# Side-chain swaps in a minibinder against a Sphingomonas DUF4142 protein

Target, a DUF4142 domain-containing protein from an unclassified Sphingomonas: MRLAPIALTGLGFLALAGCASSEAPRERASGNYGRPPIVIRPLFPADYMAAASSIDLFVIRSSELAQTRAASPGTRDLARAMIADHNGTSAQLSFAGRRLNLLPAAALLPAHQAMFDELSASGDFDATYRRQQTAVHQAALKLHGDFAARGESPTLRTVARNAAPIERRHLDVLRRM

Starting binder: MSRSEIIDELYEITINALHEVNQLAREVEEAERRGFTSEDAKRIVRKLSPIVLRLMSIDYLLD

A model of the two together, with the target as the first chain:
Amino acid sequence: MRLAPIALTGLGFLALAGCASSEAPRERASGNYGRPPIVIRPLFPADYMAAASSIDLFVIRSSELAQTRAASPGTRDLARAMIADHNGTSAQLSFAGRRLNLLPAAALLPAHQAMFDELSASGDFDATYRRQQTAVHQAALKLHGDFAARGESPTLRTVARNAAPIERRHLDVLRRM
Amino acid sequence: MSRSEIIDELYEITINALHEVNQLAREVEEAERRGFTSEDAKRIVRKLSPIVLRLMSIDYLLD
């Protein structure tokens, strides 16, 4: 008498017709396919933190993948540098966040997740990685440059001022590959 | 300086120190990977000295 035949709640699978909605990767509607997310209020500290930390997380995760998946030694060397430099920026963001009660992103923004999924499934890993790193670093350079100049937190402006030259340096390397 | 202003300066100083130390750590790791030389040692030590001097010069916050 304690076990109603919950087998009919197996109709929860039919309610999981919303399982189609669990196809987040099919969220190809991630409307920014192959492109970094648009940051709505890039001078606001919370929005800057979310965008900047998601960029670091994406670059680190994609570069960790490149260390095993990239065909070119040059791409693997670049990935090693990307991990080290973006860990450095991430540490500054995390520390500055303590002053502001802002946390770095714990998960990729949807557009960055879509880029990572594309990379993971790519047939030409090195070409996809290089294209994605270029796009993300162009967005990062603009984000950090604008925040360093006019961002609405002196503490985060210090981080942005340090990050922008790193993004430029990475773009210069990417362009020579 | 107000208490809040002192705290903001300490955050700025610490953020900049984190940045400089990370860049120097990257140079040490790269030099080790390529075969560390006496010229690498000199270059790295010369970059460390200004960082130490700047940190030593923050006594004005004690006033």

All structures and effects described here were predicted by computation, and none was measured.

## Tyr11 to Met and Ile15 to Val

In the starting binder, the initial baseline, Tyr11 lay against target Phe95, Arg99 and Thr155, and Ile15 against target Gln92, Phe95, Ala96, Thr158 and Val159. With Met and Val in their places, predicted binding worsened greatly. Met11 kept the tyrosine's partners, but Val15 no longer reached Gln92 or Ala96, suggesting that the smaller side chains underfilled this largely nonpolar patch.

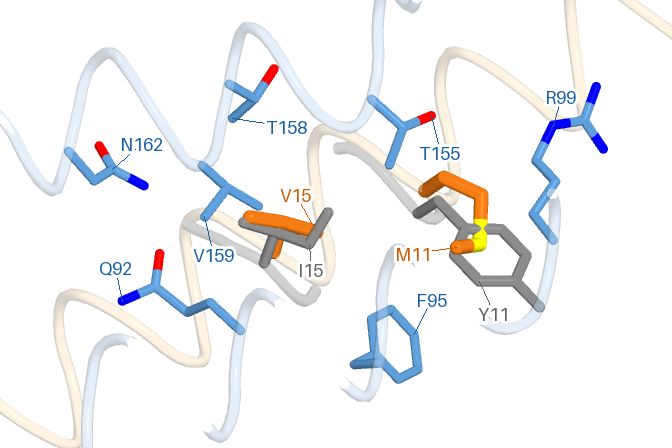
Tyr11 to Met and Ile15 to Val near target Phe95, Arg99 and Val159, with old side chains gray, new ones orange and target residues blue. Dashes in these pictures mark polar contacts in a single prediction; some don't hold up in repeat predictions, and the text doesn't count them.

## Tyr11 to Asn and Leu18 to Ala

Binder Tyr11 and Leu18 both touched target Phe95. Swapping them for Asn and Ala signalled a large possible loss of affinity. Asn11 hydrogen-bonded to target Arg99 and Thr155, but neither new residue covered Phe95, and binder Ser4, Ile7 and Asp8 lost Arg99. The new polar bonds apparently could not replace that packing.

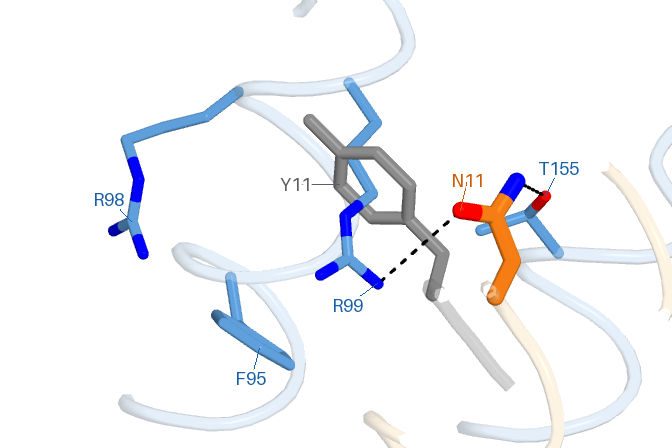
Tyr11 to Asn beside target Phe95, Arg99 and Thr155.

## Asn22 to Ala and Arg26 to Gln

Binder Asn22 rested on target Gly88, while Arg26 touched target Ala81 and Ala84 and formed a salt bridge with Asp85. After swaps to Ala and Gln, the binder was expected to bind about as before, and the baseline stood. Ala22 only grazed Gly88, while Gln26 kept Ala84 and hydrogen-bonded to Asp85, perhaps substituting for the salt bridge.

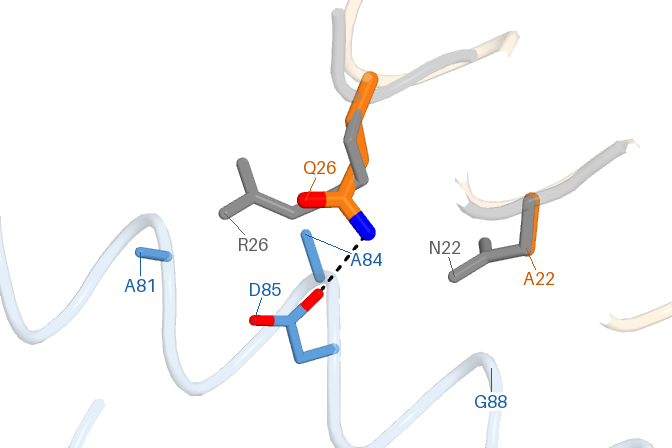
Asn22 to Ala and Arg26 to Gln near target Ala84, Asp85 and Gly88.

## Asp8 to Lys and Leu18 to Ile

Binder Asp8 formed a salt bridge with target Arg99, and Leu18 touched target Phe95. Introducing Lys and Ile yielded a much looser predicted binder. The mutant could not be placed reliably on the target, although repulsion between Lys8 and Arg99 was a plausible cause.

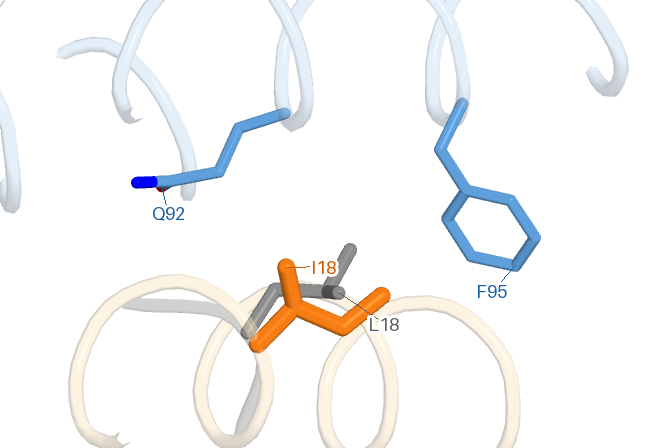
Leu18 to Ile, overlaid on the baseline pose, near target Gln92 and Phe95.

## Asp8 to Ile and Leu18 to Tyr

The same binder partners of target Arg99 and Phe95 became Ile and Tyr. The computed effect was a far looser hold, again without a dependable pose. Ile8 could not form a salt bridge, and Tyr18 may have crowded the interface.

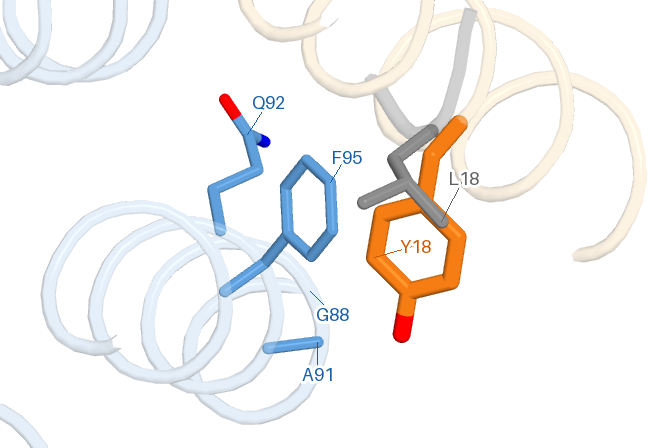
Leu18 to Tyr, overlaid on the baseline pose, near target Ala91, Gln92 and Phe95.

## Tyr11 to Phe and Ile15 to Thr

Binder Tyr11 and Ile15, which shared target Phe95, became Phe and Thr. This left the predicted hold much looser than the baseline's. Phe11 kept target Phe95 and Arg99 but lost Thr155, while Thr15 retained only Gln92 and Thr158. A small polar residue probably suited the nonpolar patch poorly, though the missing tyrosine hydroxyl may also have mattered.

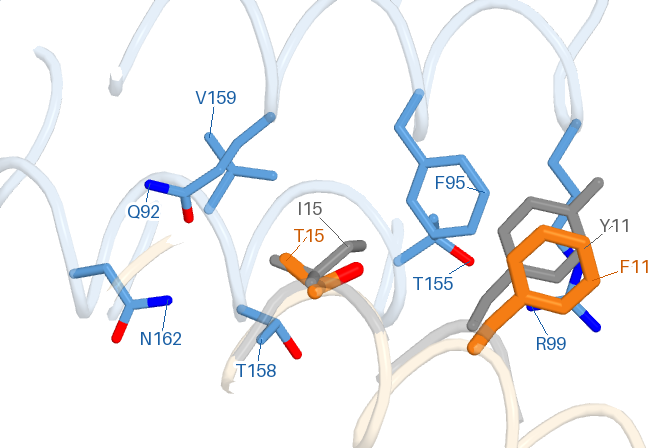
Tyr11 to Phe and Ile15 to Thr near target Phe95, Thr155 and Val159.

## Ser4 to Asp and Asn22 to Gln

Binder Ser4 hydrogen-bonded to target Arg99, and Asn22 rested on target Gly88. With Asp and Gln installed, predicted binding improved, and this mutant became the baseline. Asp4 formed a salt bridge with Arg99, while Gln22 hydrogen-bonded to the Gly88 backbone and to target Gln92. Complementary charge and a longer amide could each explain the gain. Binder Arg33 also picked up a salt bridge with target Asp77.

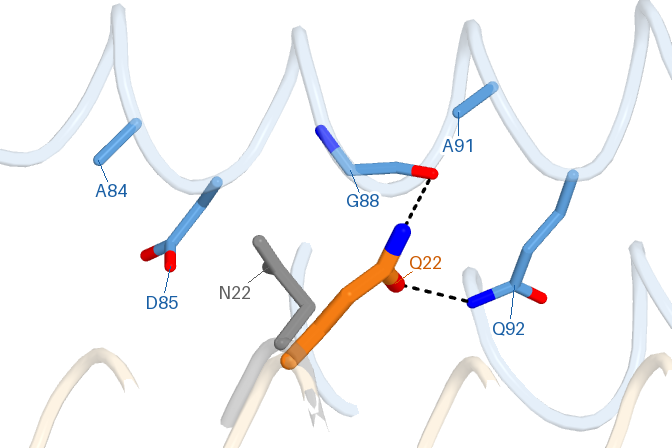
Asn22 to Gln beside target Gly88 and Gln92.

## Tyr11 to Arg and Glu12 to Arg

Binder Tyr11 lay against target Phe95, Arg99 and Thr155, while Glu12 touched target Thr158 and paired with Arg161. Making both arginine pointed to a large possible loss of affinity. No trustworthy pose emerged, perhaps because the new positive charges faced the target's own arginines.

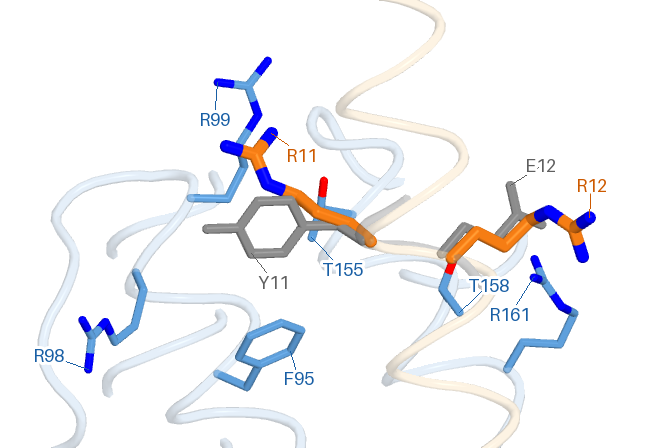
Tyr11 to Arg and Glu12 to Arg, overlaid on the baseline pose, near target Phe95, Arg99 and Arg161.

## Asp8 to Glu and Glu12 to Gln

Binder Asp8 and Glu12 formed salt bridges with target Arg99 and Arg161, respectively. After swaps to Glu and Gln, the binder likely bound much as before, and the baseline was retained. Glu8 kept Arg99 and reached target Pro154 and Thr155, while Gln12 gave up Arg161 but hydrogen-bonded to Thr158. Gains and losses may have cancelled.

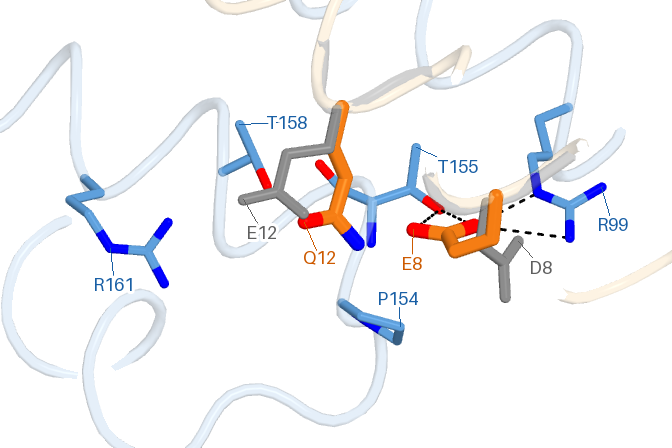
Asp8 to Glu and Glu12 to Gln near target Arg99, Thr155, Thr158 and Arg161.

## Arg26 to Glu and Arg33 to Asp

Binder Arg26 touched target Ala84 and Asp85, and Arg33 paired with target Asp77 while lying against the like-charged Arg80. Reversing both charges yielded a looser predicted binder. Asp33 traded Asp77 for a salt bridge with Arg80, but Glu26 sat close to Asp85, and that repulsion probably contributed to the loss.

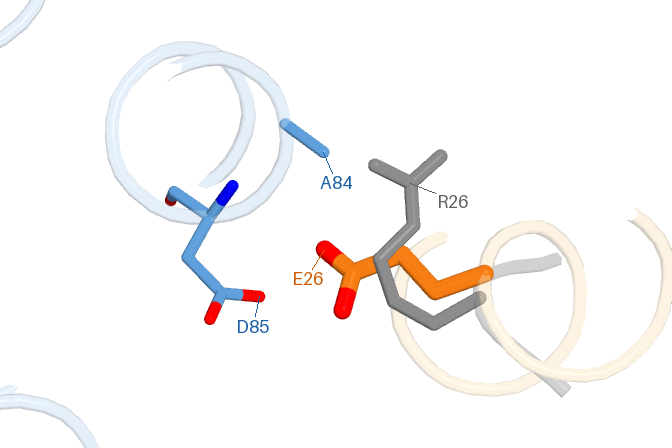
Arg26 to Glu beside target Ala84 and Asp85.

## Leu18 to Gln and Gln22 to Asn

Binder Leu18, now resting on target Gln92, became Gln, and Gln22, bonded to target Gly88 and Gln92, reverted to Asn. The modelled effect was a much looser hold. Both new residues only brushed the target, suggesting that Asn22 was too short to keep the hydrogen bonds and Gln18 was a poor substitute for leucine's packing.

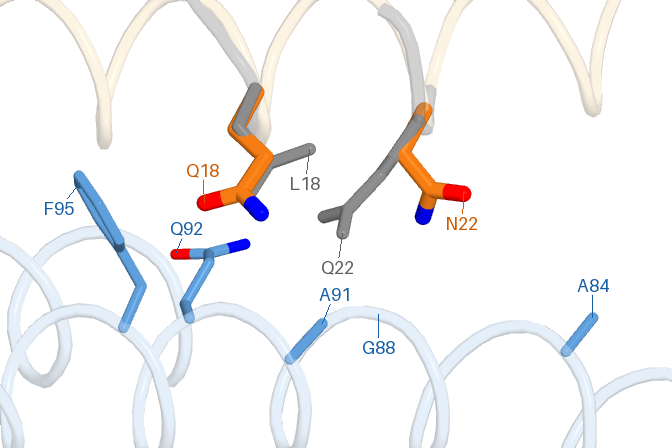
Leu18 to Gln and Gln22 to Asn near target Gly88, Gln92 and Phe95.

## Tyr11 to Gln and Ile15 to Tyr

Binder Tyr11 and Ile15, covering the target surface around Phe95, became Gln and Tyr. This left the expected hold far looser, with no reliable pose. Gln11 lacked the aromatic ring, and Tyr15 may have been too bulky for the space between target Phe95 and Val159.

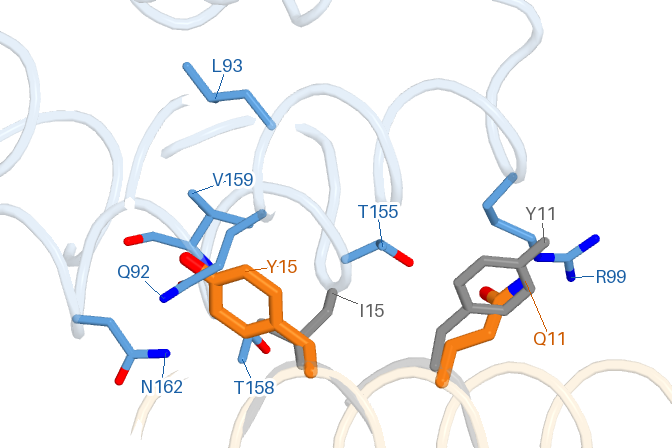
Tyr11 to Gln and Ile15 to Tyr, overlaid on the baseline pose, near target Gln92, Arg99 and Val159.

## His19 to Phe and Pro50 to Ser

Binder His19 hydrogen-bonded to target Gln92 and touched Asn162, whereas Pro50, in the binder's second helix, had no lasting target contact. With Phe and Ser, predicted binding improved, and both swaps entered the baseline. Phe19 lay against Gln92, Asn162 and target Ile166, where a nonpolar ring plausibly fitted better. Ser50 made no lasting contact either, although an indirect effect remained possible.

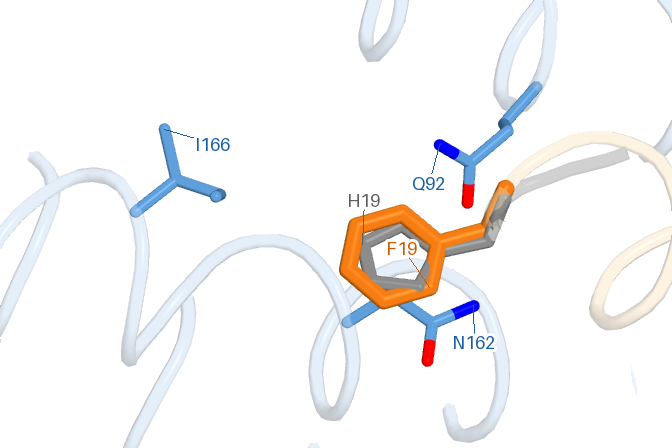
His19 to Phe among target Gln92, Asn162 and Ile166.

## Ile15 to Asp and Asn16 to Glu

Binder Ile15 filled the patch around target Phe95, Ala96 and Val159, and Asn16 hydrogen-bonded to target Asn162. Swaps to Asp and Glu flagged a large possible loss of affinity. The mutant had no credible pose, and burying a charge at position 15 was a likely reason.

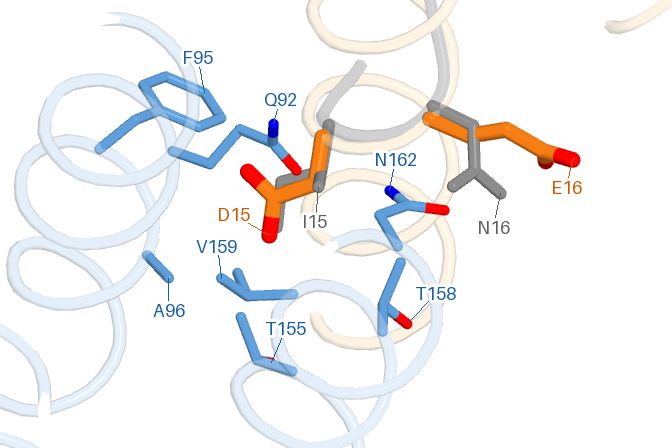
Ile15 to Asp and Asn16 to Glu, overlaid on the baseline pose, near target Phe95, Val159 and Asn162.

## Glu27 to Arg and Asp40 to Glu

Neither binder Glu27 nor Asp40 touched the target consistently. After swaps to Arg and Glu, the binder was predicted to bind about as before, so neither was kept. The new side chains also stayed clear of the target. Binder Met56 reached target Phe95 and Arg98, and binder Asp59 paired with Arg98, without evident benefit.

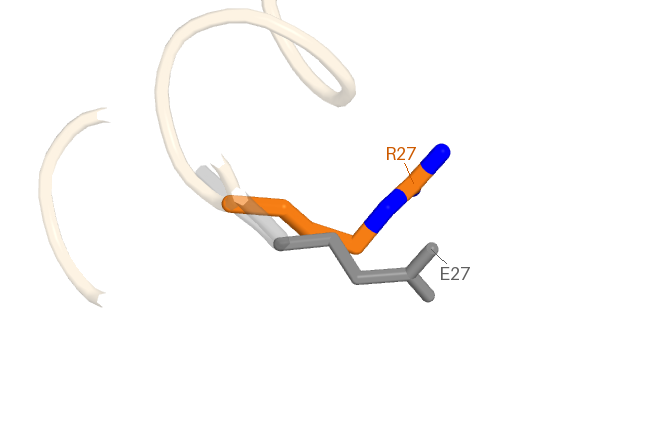
Glu27 to Arg, with no target residue near enough to draw.

## Ile44 to Thr and Lys47 to Ile

Ile44 and Lys47 sat in the binder's second helix without lasting target contacts. Introducing Thr and Ile yielded a binder predicted to be roughly equivalent to the baseline, which stood. Both positions remained off the interface, probably explaining the tolerance.

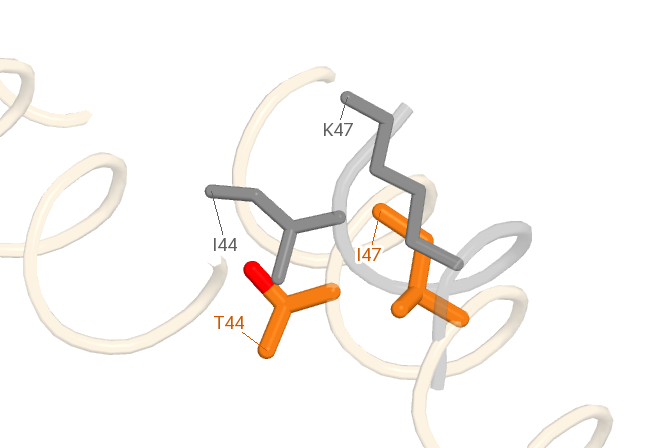
Ile44 to Thr and Lys47 to Ile, with no target residue near enough to draw.

## Phe19 to His and Lys47 to Ile

Binder Phe19, against target Gln92, Asn162 and Ile166, reverted to His, while the noncontacting Lys47 became Ile. The computed effect was a looser hold. His19 touched the same residues and regained its hydrogen bond to Gln92, so contacts alone did not explain the loss. Because Ile47 had been tolerated alongside Thr44, the likelier cause was histidine's greater polarity.

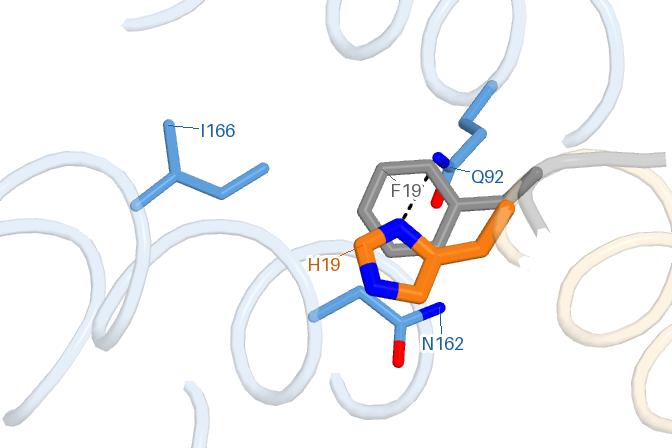
Phe19 to His among target Gln92, Asn162 and Ile166, with the old binder overlaid on the new pose.

## The resulting design

The best design carried Ser4 to Asp, His19 to Phe, Asn22 to Gln and Pro50 to Ser. Its interface was modelled confidently, and its predicted binding far exceeded that of the starting binder.

Its sequence: MSRDEIIDELYEITINALFEVQQLAREVEEAERRGFTSEDAKRIVRKLSSIVLRLMSIDYLLD

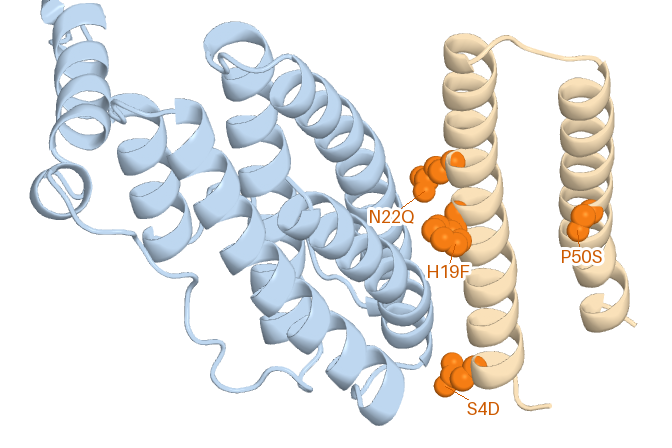
The final complex, with the target pale blue, the binder pale orange and side chains that differ from the start as orange spheres.

## What the predictions favored

The binder's first helix carried the interface. At its centre, the predictions favored binder Tyr11 and Ile15 over the target surface around Phe95, flanked by Leu18 near target Gln92 and a nonpolar ring at position 19 against target Ile166. Every mutant altering binder position 11, 15 or 18 fared much worse, although swaps always came in pairs, leaving individual contributions uncertain.

Around this core, the predictions favored acidic residues at binder positions 4 and 8 facing target Arg99, and Gln22 reaching target Gly88 and Gln92. Glu or Gln served at binder position 12 near target Thr158, and Arg or Gln at position 26 near target Asp85. They disfavored positive charges facing target Arg99 and Arg161, a negative charge beside target Asp85, and smaller, bulkier or polar replacements for binder Ile15.